# Nanobody mutants against a DUF7662 domain-containing protein

Target, a DUF7662 domain-containing protein from Caulobacteraceae: MAKYAPLASFLRRQKRAEVDLTFRDIERIVGGILPKAAAVDGWWRSDPSGPVMPQHIAFADAGFVAEPQTRAETVHFVRLDPARSISDAEKAEDRSGTS

Starting nanobody, numbered sequentially along the chain: QVQLVETGGGLVQPGGSLRLSCTASGFTFGAYTMNWVRQAPGKGLEWLSGITPLGGTTYYADSVKGRFTISRDNAKNTLYLQMNSLQPDDTAVYFCAKENYGLIGRRYIGTIGIWGQGTQVTVSS

Predicted starting complex, target first:
């Protein structure tokens, strides 16, 4: 979280529901170089079955999810809408015993 | 494995209060947005409130704004919902729900998963 706290602060200040940033923009905001792993989409996205990373906590606490376009070295951040998420979960939810 | 256990429901009179709790295990609780949802008899799920991983932002549905308060204690892996000024149409099974991050359709937005049995709240004279 600490390394990516400046990105969380930047996202919280945004008025728009969608924000596009290049990797260079993000490096300028956080004051550091992105790791080599950031070239892979999985580094930006939370995977329900995978480990939660410091960058994911930062996006989430600012109220955003990351949509990476790593080949273009850009990330599309989308503000969460909890009411919309419930509607989608109701359609997709399996209550029969997912571990 | 993810487990969410809701408690604190019961029978109350109109105008009464209840405090719901949700104890979480099987995941890093403080890394996820958590939500309260409810299901009234014969109806679909209704989202009520949400709170981000560190509590930086809280959200409320218009129907409960001002009456319900969401909070969390990450040290205890527990989510709370304080419900005041309860009315008969608040009667429902209440669930806590974990935000799942992932793809939905063409947009990358979080999904909300219900893992527990819920807790019944009945508001009646």
């Amino acid at each position: 979280m600490a390394k990516y706290a400046p990105l969380a602060s930047f996202l919280r200040r945004q008025k728009r529901a969608e924000v596009d940033l290049t990797f260079r923009d993000i490096e300028r905001i956080v004051g550091g170089i992105l790791p080599k792993a950031a070239a892979v989409d999985g580094w930006w996205r939370s995977d329900p079955s995978g480990p939660v990373m410091p960058q994911h906590i930062a996006f989430a606490d600012a109220g955003f999810v990351a949509e990476p376009q790593t080949r273009a070295e850009t990330v599309h951040f989308v503000r969460l809408d909890p009411a919309r998420s419930i509607s989608d979960a109701e359609k997709a939810e399996d209550r029969s015993g997912t571990s | 494995q993810v487990q969410l256990v809701e408690t604190g429901g019961g029978l109350v009179q109109p105008g009464g209060s209840l405090r719901l709790s949700c104890t979480a295990s099987g995941f890093t609780f403080g890394a996820y947005t958590m939500n309260w949802v409810r299901q009234a008899p014969g109806k679909g799920l209704e989202w009520l409130s949400g709170i981000t991983p560190l509590g930086g932002t809280t959200y409320y549905a218009d129907s409960v704004k001002g009456r319900f308060t969401i909070s969390r204690d990450n040290a205890k892996n527990t989510l709370y919902l304080q419900m005041n000024s309860l009315q008969p149409d608040d009667t429902a099974v209440y669930f806590c729900a974990k935000e799942n991050y992932g793809l939905i359709g063409r947009r990358y937005i979080g999904t909300i998963g219900i893992w527990g049995q819920g807790t019944q709240v009945t508001v009646s004279s």

All structures and binding effects described here are computed predictions, not experimental measurements.

1. Asn35Val, in CDR1, is predicted to strengthen binding over the starting design. Asn35 only grazes target Pro82, and valine has no stable target contact, so local contacts do not explain the gain. The pose shifts, with binder Arg106 forming a salt bridge to target Glu18 and binder Ile112 leaving target Ile86. This mutant becomes the reference, the best design so far, on which the next is built.

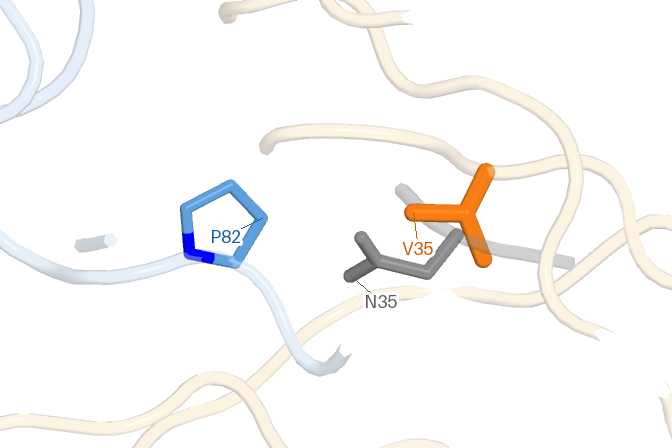
Asn35Val near target Pro82, with the old side chain in gray, the new one in orange and the target in blue. These views use one predicted model apiece and draw its polar contacts as dashes; the discussion ignores those that don't recur across predictions.

2. Tyr101Val, in CDR3, outperforms the reference in silico. Tyrosine lies against target Val65, Leu80 and Arg95 and shares a backbone hydrogen bond with Arg95. Valine keeps only the packing with Leu80 and Arg95. Binder Trp47 gains a hydrogen bond to the backbone of target Ala83, while binder Arg106 loses its salt bridge. A compact nonpolar side chain may fit more easily here. Val101 is carried forward.

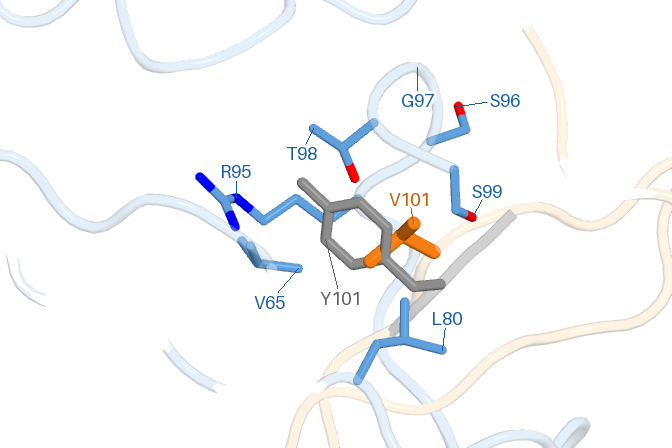
Tyr101Val with target Val65, Leu80 and Arg95.

3. Val101Ser lowers computed binding. Serine barely reaches target Leu80 and gives up target Arg95, and binder Ile109 loses contact with target Asp88. The small polar side chain probably offers too little nonpolar surface to replace valine, which stays.

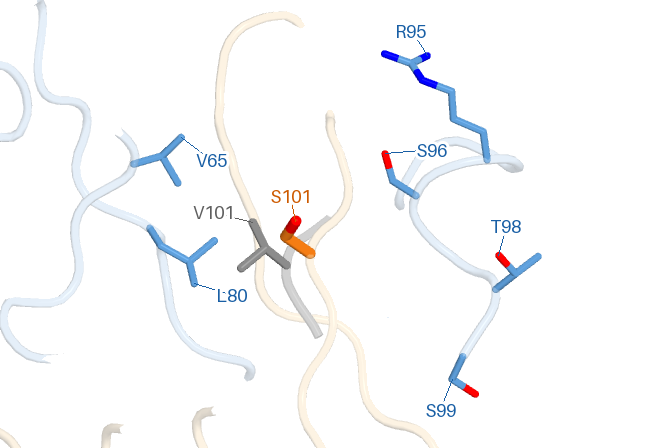
Val101Ser with target Val65, Leu80 and Arg95.

4. Thr33Leu, in CDR1, is expected to hurt. Threonine only brushes target Ala60, whereas leucine rests on target Pro82 in a shifted pose. Binder Trp47 trades its contacts with target Ala83 and Arg84 for one with Ile86, binder Leu103 picks up target Val65 and Glu67, and binder Val101 leaves target Leu80. The new packing apparently fails to offset the losses, including the Ala83 hydrogen bond.

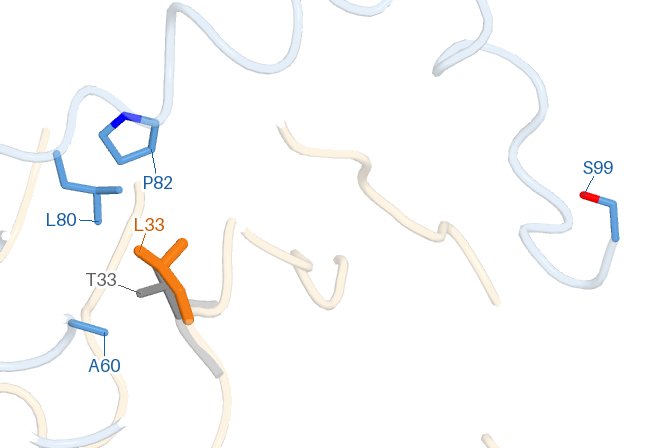
Thr33Leu with target Ala60, Leu80 and Pro82.

5. Ala31Tyr, in CDR1, gives a poorer predicted binder. Both side chains sit against target Val52 and Ile57, so the ring adds no partner. The pose moves, separating binder Ile104 from target Lys91 and Ala92 and breaking the salt bridge between binder Arg107 and target Asp81. This patch seems better suited to alanine's small methyl group.

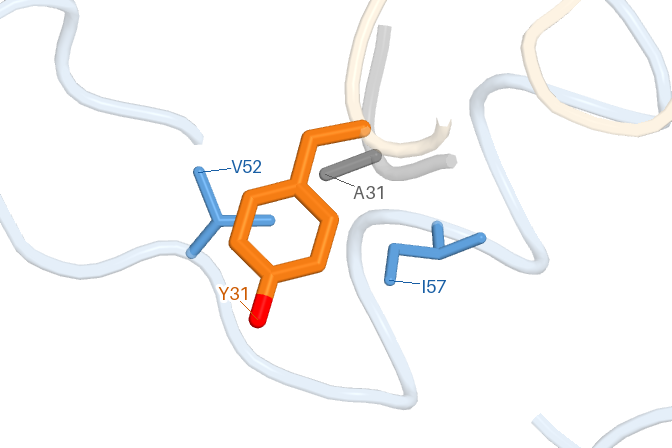
Ala31Tyr with target Val52 and Ile57.

6. Thr33Ile underperforms in silico. A marginal contact with target Ala60 gives way to an equally marginal one with Leu80. As the pose shifts, binder Trp47 gains target Ile86, but binder Ile104 and Ile109 lose target Lys91 and Asp88, respectively. Together with leucine, this suggests that extra nonpolar bulk at position 33 disturbs CDR3 packing. Thr33 stays.

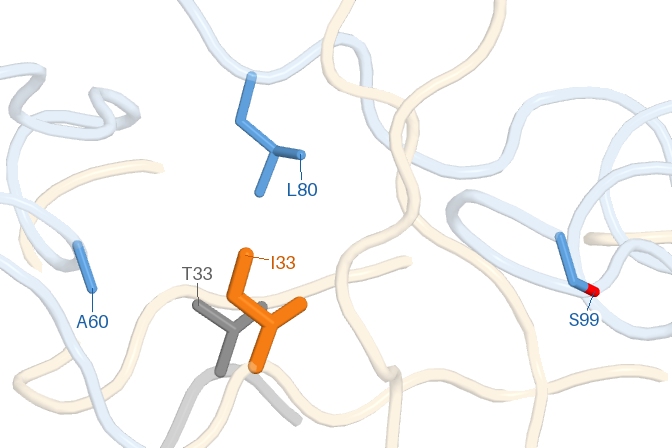
Thr33Ile with target Ala60 and Leu80.

7. Thr111Ser, in CDR3, is predicted to weaken binding. Threonine packs against target Ala89, while serine, one methyl group smaller, holds no lasting contact. The altered pose also costs binder Trp47 its packing with target Ala83, and binder Ile104 its packing with target Lys91 and Ala92. The methyl group may help seat the loop against this helical stretch.

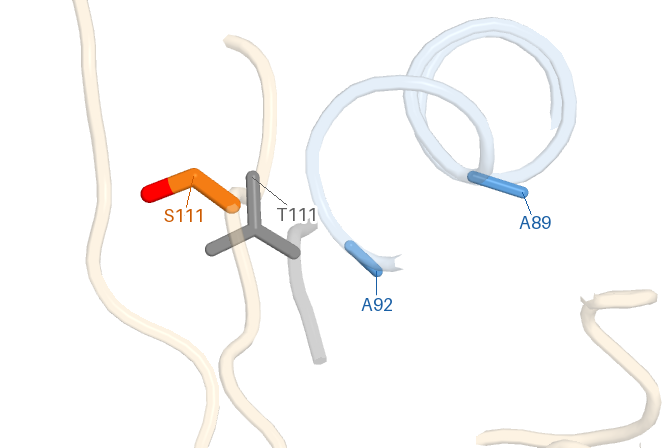
Thr111Ser with target Ala89 and Ala92.

8. With Val101Asn, computed binding goes down sharply. Asparagine abandons target Leu80 and Arg95, instead hydrogen bonding to the backbone of target Asp47 and Pro51 and touching Val52. In the shifted pose, binder Ala31 loses target Ile57, and binder Trp47 loses its hydrogen bond to target Ala83 and its packing with Arg84. The amide's new bonds appear to be a poor exchange for valine's packing.

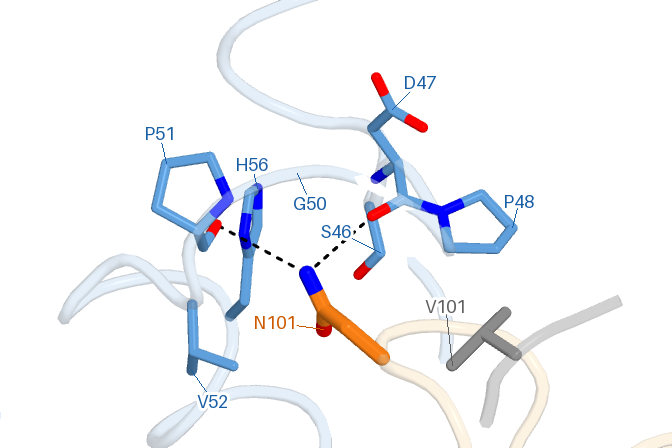
Val101Asn with target Asp47, Pro51 and Val52, the old binder overlaid on the new pose.

9. Glu99Trp, in CDR3, leaves computed binding about the same. Glutamate skims target Leu80, while the indole ring packs against both Leu80 and Pro82. The pose adjusts, and gains such as binder Val101 on target Val65 accompany losses such as the hydrogen bond from binder Trp47 to target Ala83. These changes plausibly cancel, and the reference keeps Glu99.

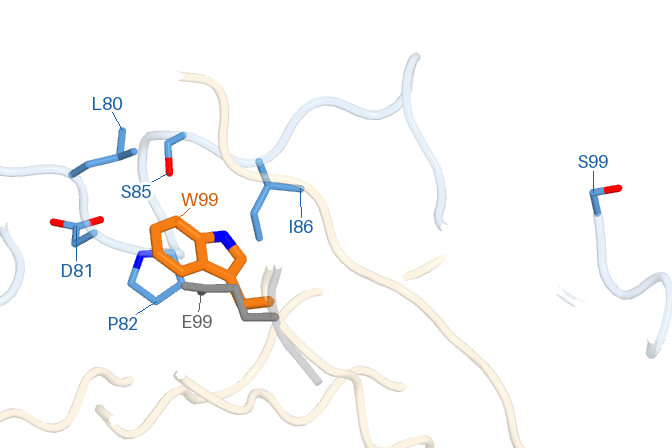
Glu99Trp with target Leu80, Asp81 and Pro82.

10. Ile109Ala, in CDR3, is expected to hurt binding. Isoleucine lies across target Asp81 and Asp88, whereas alanine makes only a glancing contact with Leu80. The binder shifts, losing the packing of its Trp47 on target Ala83 and its Ile104 on target Lys91 and Ala92. Side-chain bulk seems useful here, even against acidic residues.

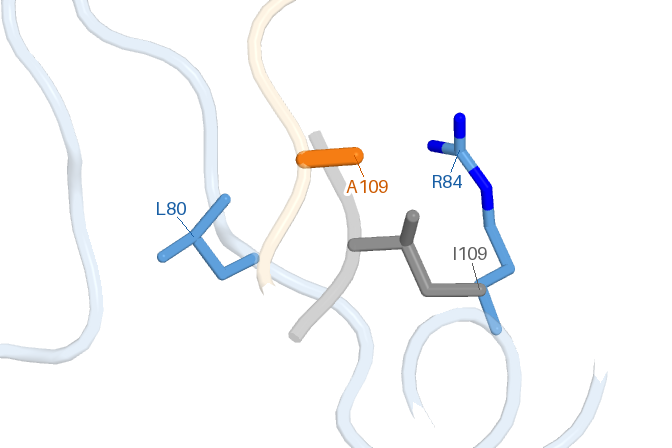
Ile109Ala with target Leu80 and Arg84, the old binder overlaid on the new pose.

11. Tyr108Arg, in CDR3, underperforms the reference in silico. Tyrosine contacts target Val65, Glu67, Val78, Leu80 and Arg95, hydrogen bonds to Glu67, and pairs its backbone with that of Asp81. In a shifted pose, arginine retains only the Val65 and Glu67 packing and brings its positive charge near target Arg45. Lost ring packing, lost hydrogen bonds and charge repulsion may all contribute.

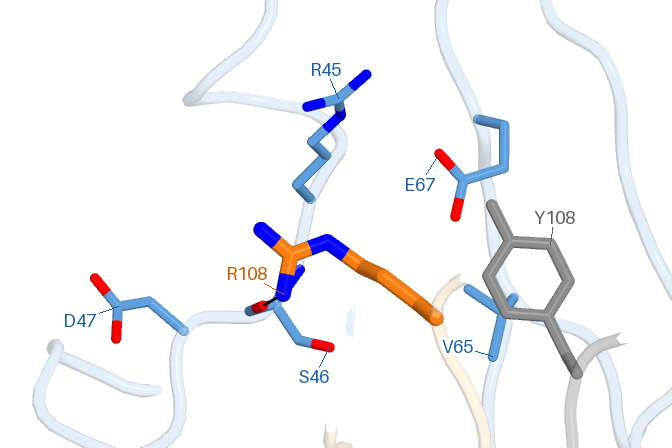
Tyr108Arg with target Arg45, Val65 and Glu67, the old binder overlaid on the new pose.

12. Thr57Ile, in CDR2, gives a better predicted binder. Threonine hydrogen bonds to the backbone of target Asp61. Isoleucine gives up that bond and packs against target Arg12 and Ala62. Alanine's methyl group and arginine's aliphatic stem can both offer nonpolar surface, and covering it is probably worth more than the hydroxyl's bond. This mutant becomes the reference.

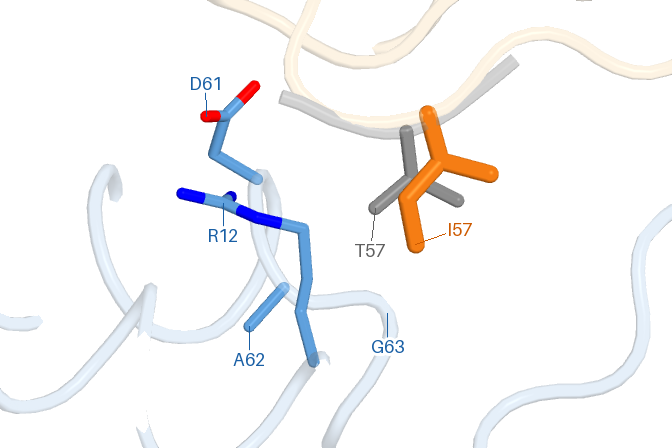
Thr57Ile with target Arg12, Asp61 and Ala62.

13. Ile112Leu, in CDR3, makes little difference to predicted binding. Isoleucine sits against target Ile86, which leucine only just reaches, while binder Tyr108 gains contact with target Arg95. The position appears to tolerate the different branching, and Ile112 is retained.

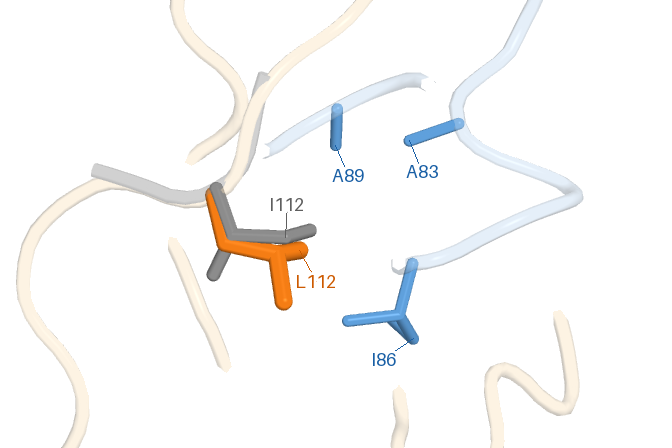
Ile112Leu with target Ala83, Ile86 and Ala89.

14. Val101Glu is predicted to weaken binding greatly. In the current reference, valine rests on target Leu80. Glutamate finds no stable partner, and the nanobody adopts a different pose. The cost of burying a carboxylate beside leucine is a likely cause.

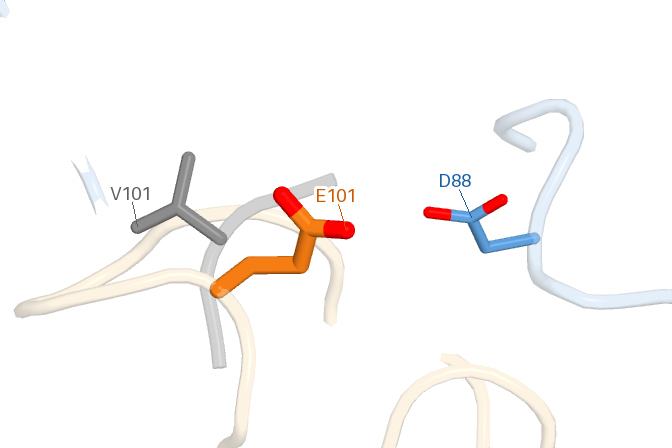
Val101Glu with target Asp88, the old binder overlaid on the new pose.

15. Val101Tyr, which restores the starting residue, gives a far poorer predicted binder. Both side chains contact target Leu80, but the pose moves. Although binder Trp47 gains target Pro82, binder Arg107 loses its salt bridge to target Asp81, and binder Tyr108 loses its hydrogen bond and packing with target Glu67. The ring may be too bulky for the rest of CDR3 to settle, consistent with mutant 2.

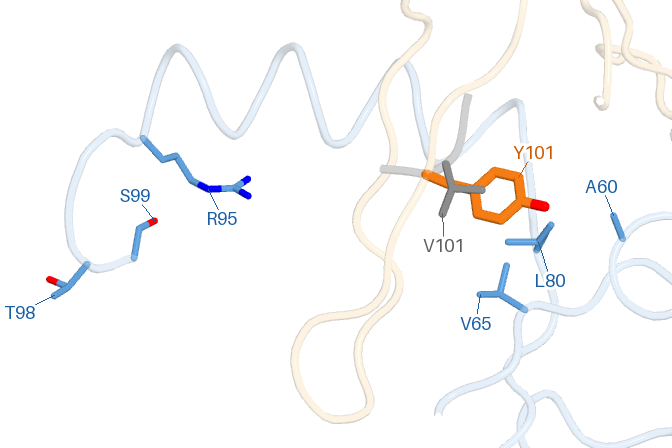
Val101Tyr with target Val65, Leu80 and Arg95.

16. With Gly110Tyr, in CDR3, computed binding goes down. Glycine makes a backbone-to-backbone hydrogen bond with target Asp81. Tyrosine replaces it with packing on target Leu80, the pose shifts, and binder Trp47 leaves target Arg84. Having no side chain probably lets glycine bring the two backbones together, and it stays.

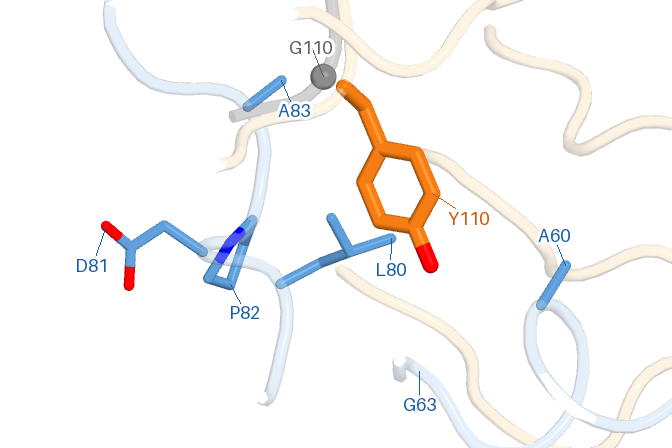
Gly110Tyr with target Leu80, Asp81 and Pro82.

The best design overall is mutant 12, which carries Asn35Val, Thr57Ile and Tyr101Val. It is a far better predicted binder than the start, and its interface is modelled with confidence.

Final nanobody: QVQLVETGGGLVQPGGSLRLSCTASGFTFGAYTMVWVRQAPGKGLEWLSGITPLGGITYYADSVKGRFTISRDNAKNTLYLQMNSLQPDDTAVYFCAKENVGLIGRRYIGTIGIWGQGTQVTVSS

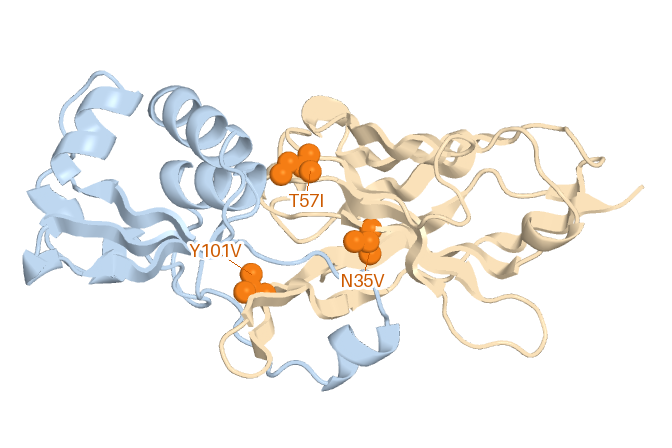
The final complex, with the target in pale blue, the binder in pale orange and side chains that differ from the start as orange spheres.

The predictions favor a CDR3 fitted closely around target Leu80 and Asp81. Binder position 101 does best with compact, nonpolar valine, and 108 with tyrosine, which covers target Val65, Val78 and Leu80 and hydrogen bonds to Glu67. Target Asp81 takes a salt bridge from binder Arg107, packing from Ile109 and a backbone bond from Gly110. Binder Thr111 suits target Ala89, and either isoleucine or leucine serves at 112.

Outside CDR3, they favor isoleucine at binder position 57 against target Arg12 and Ala62, small residues at 31 and 33, and valine at 35 despite its lack of a steady contact. In the final model, binder residues 52 to 56 surround target Asp61, while framework Leu45 and Trp47 meet target Ile86.

The changes to avoid are serine, asparagine, glutamate or tyrosine at 101, added bulk at 31, 33 or 110, arginine at 108, and smaller side chains at 109 or 111. A new local contact often brings no predicted benefit when the pose shifts and existing contacts are lost.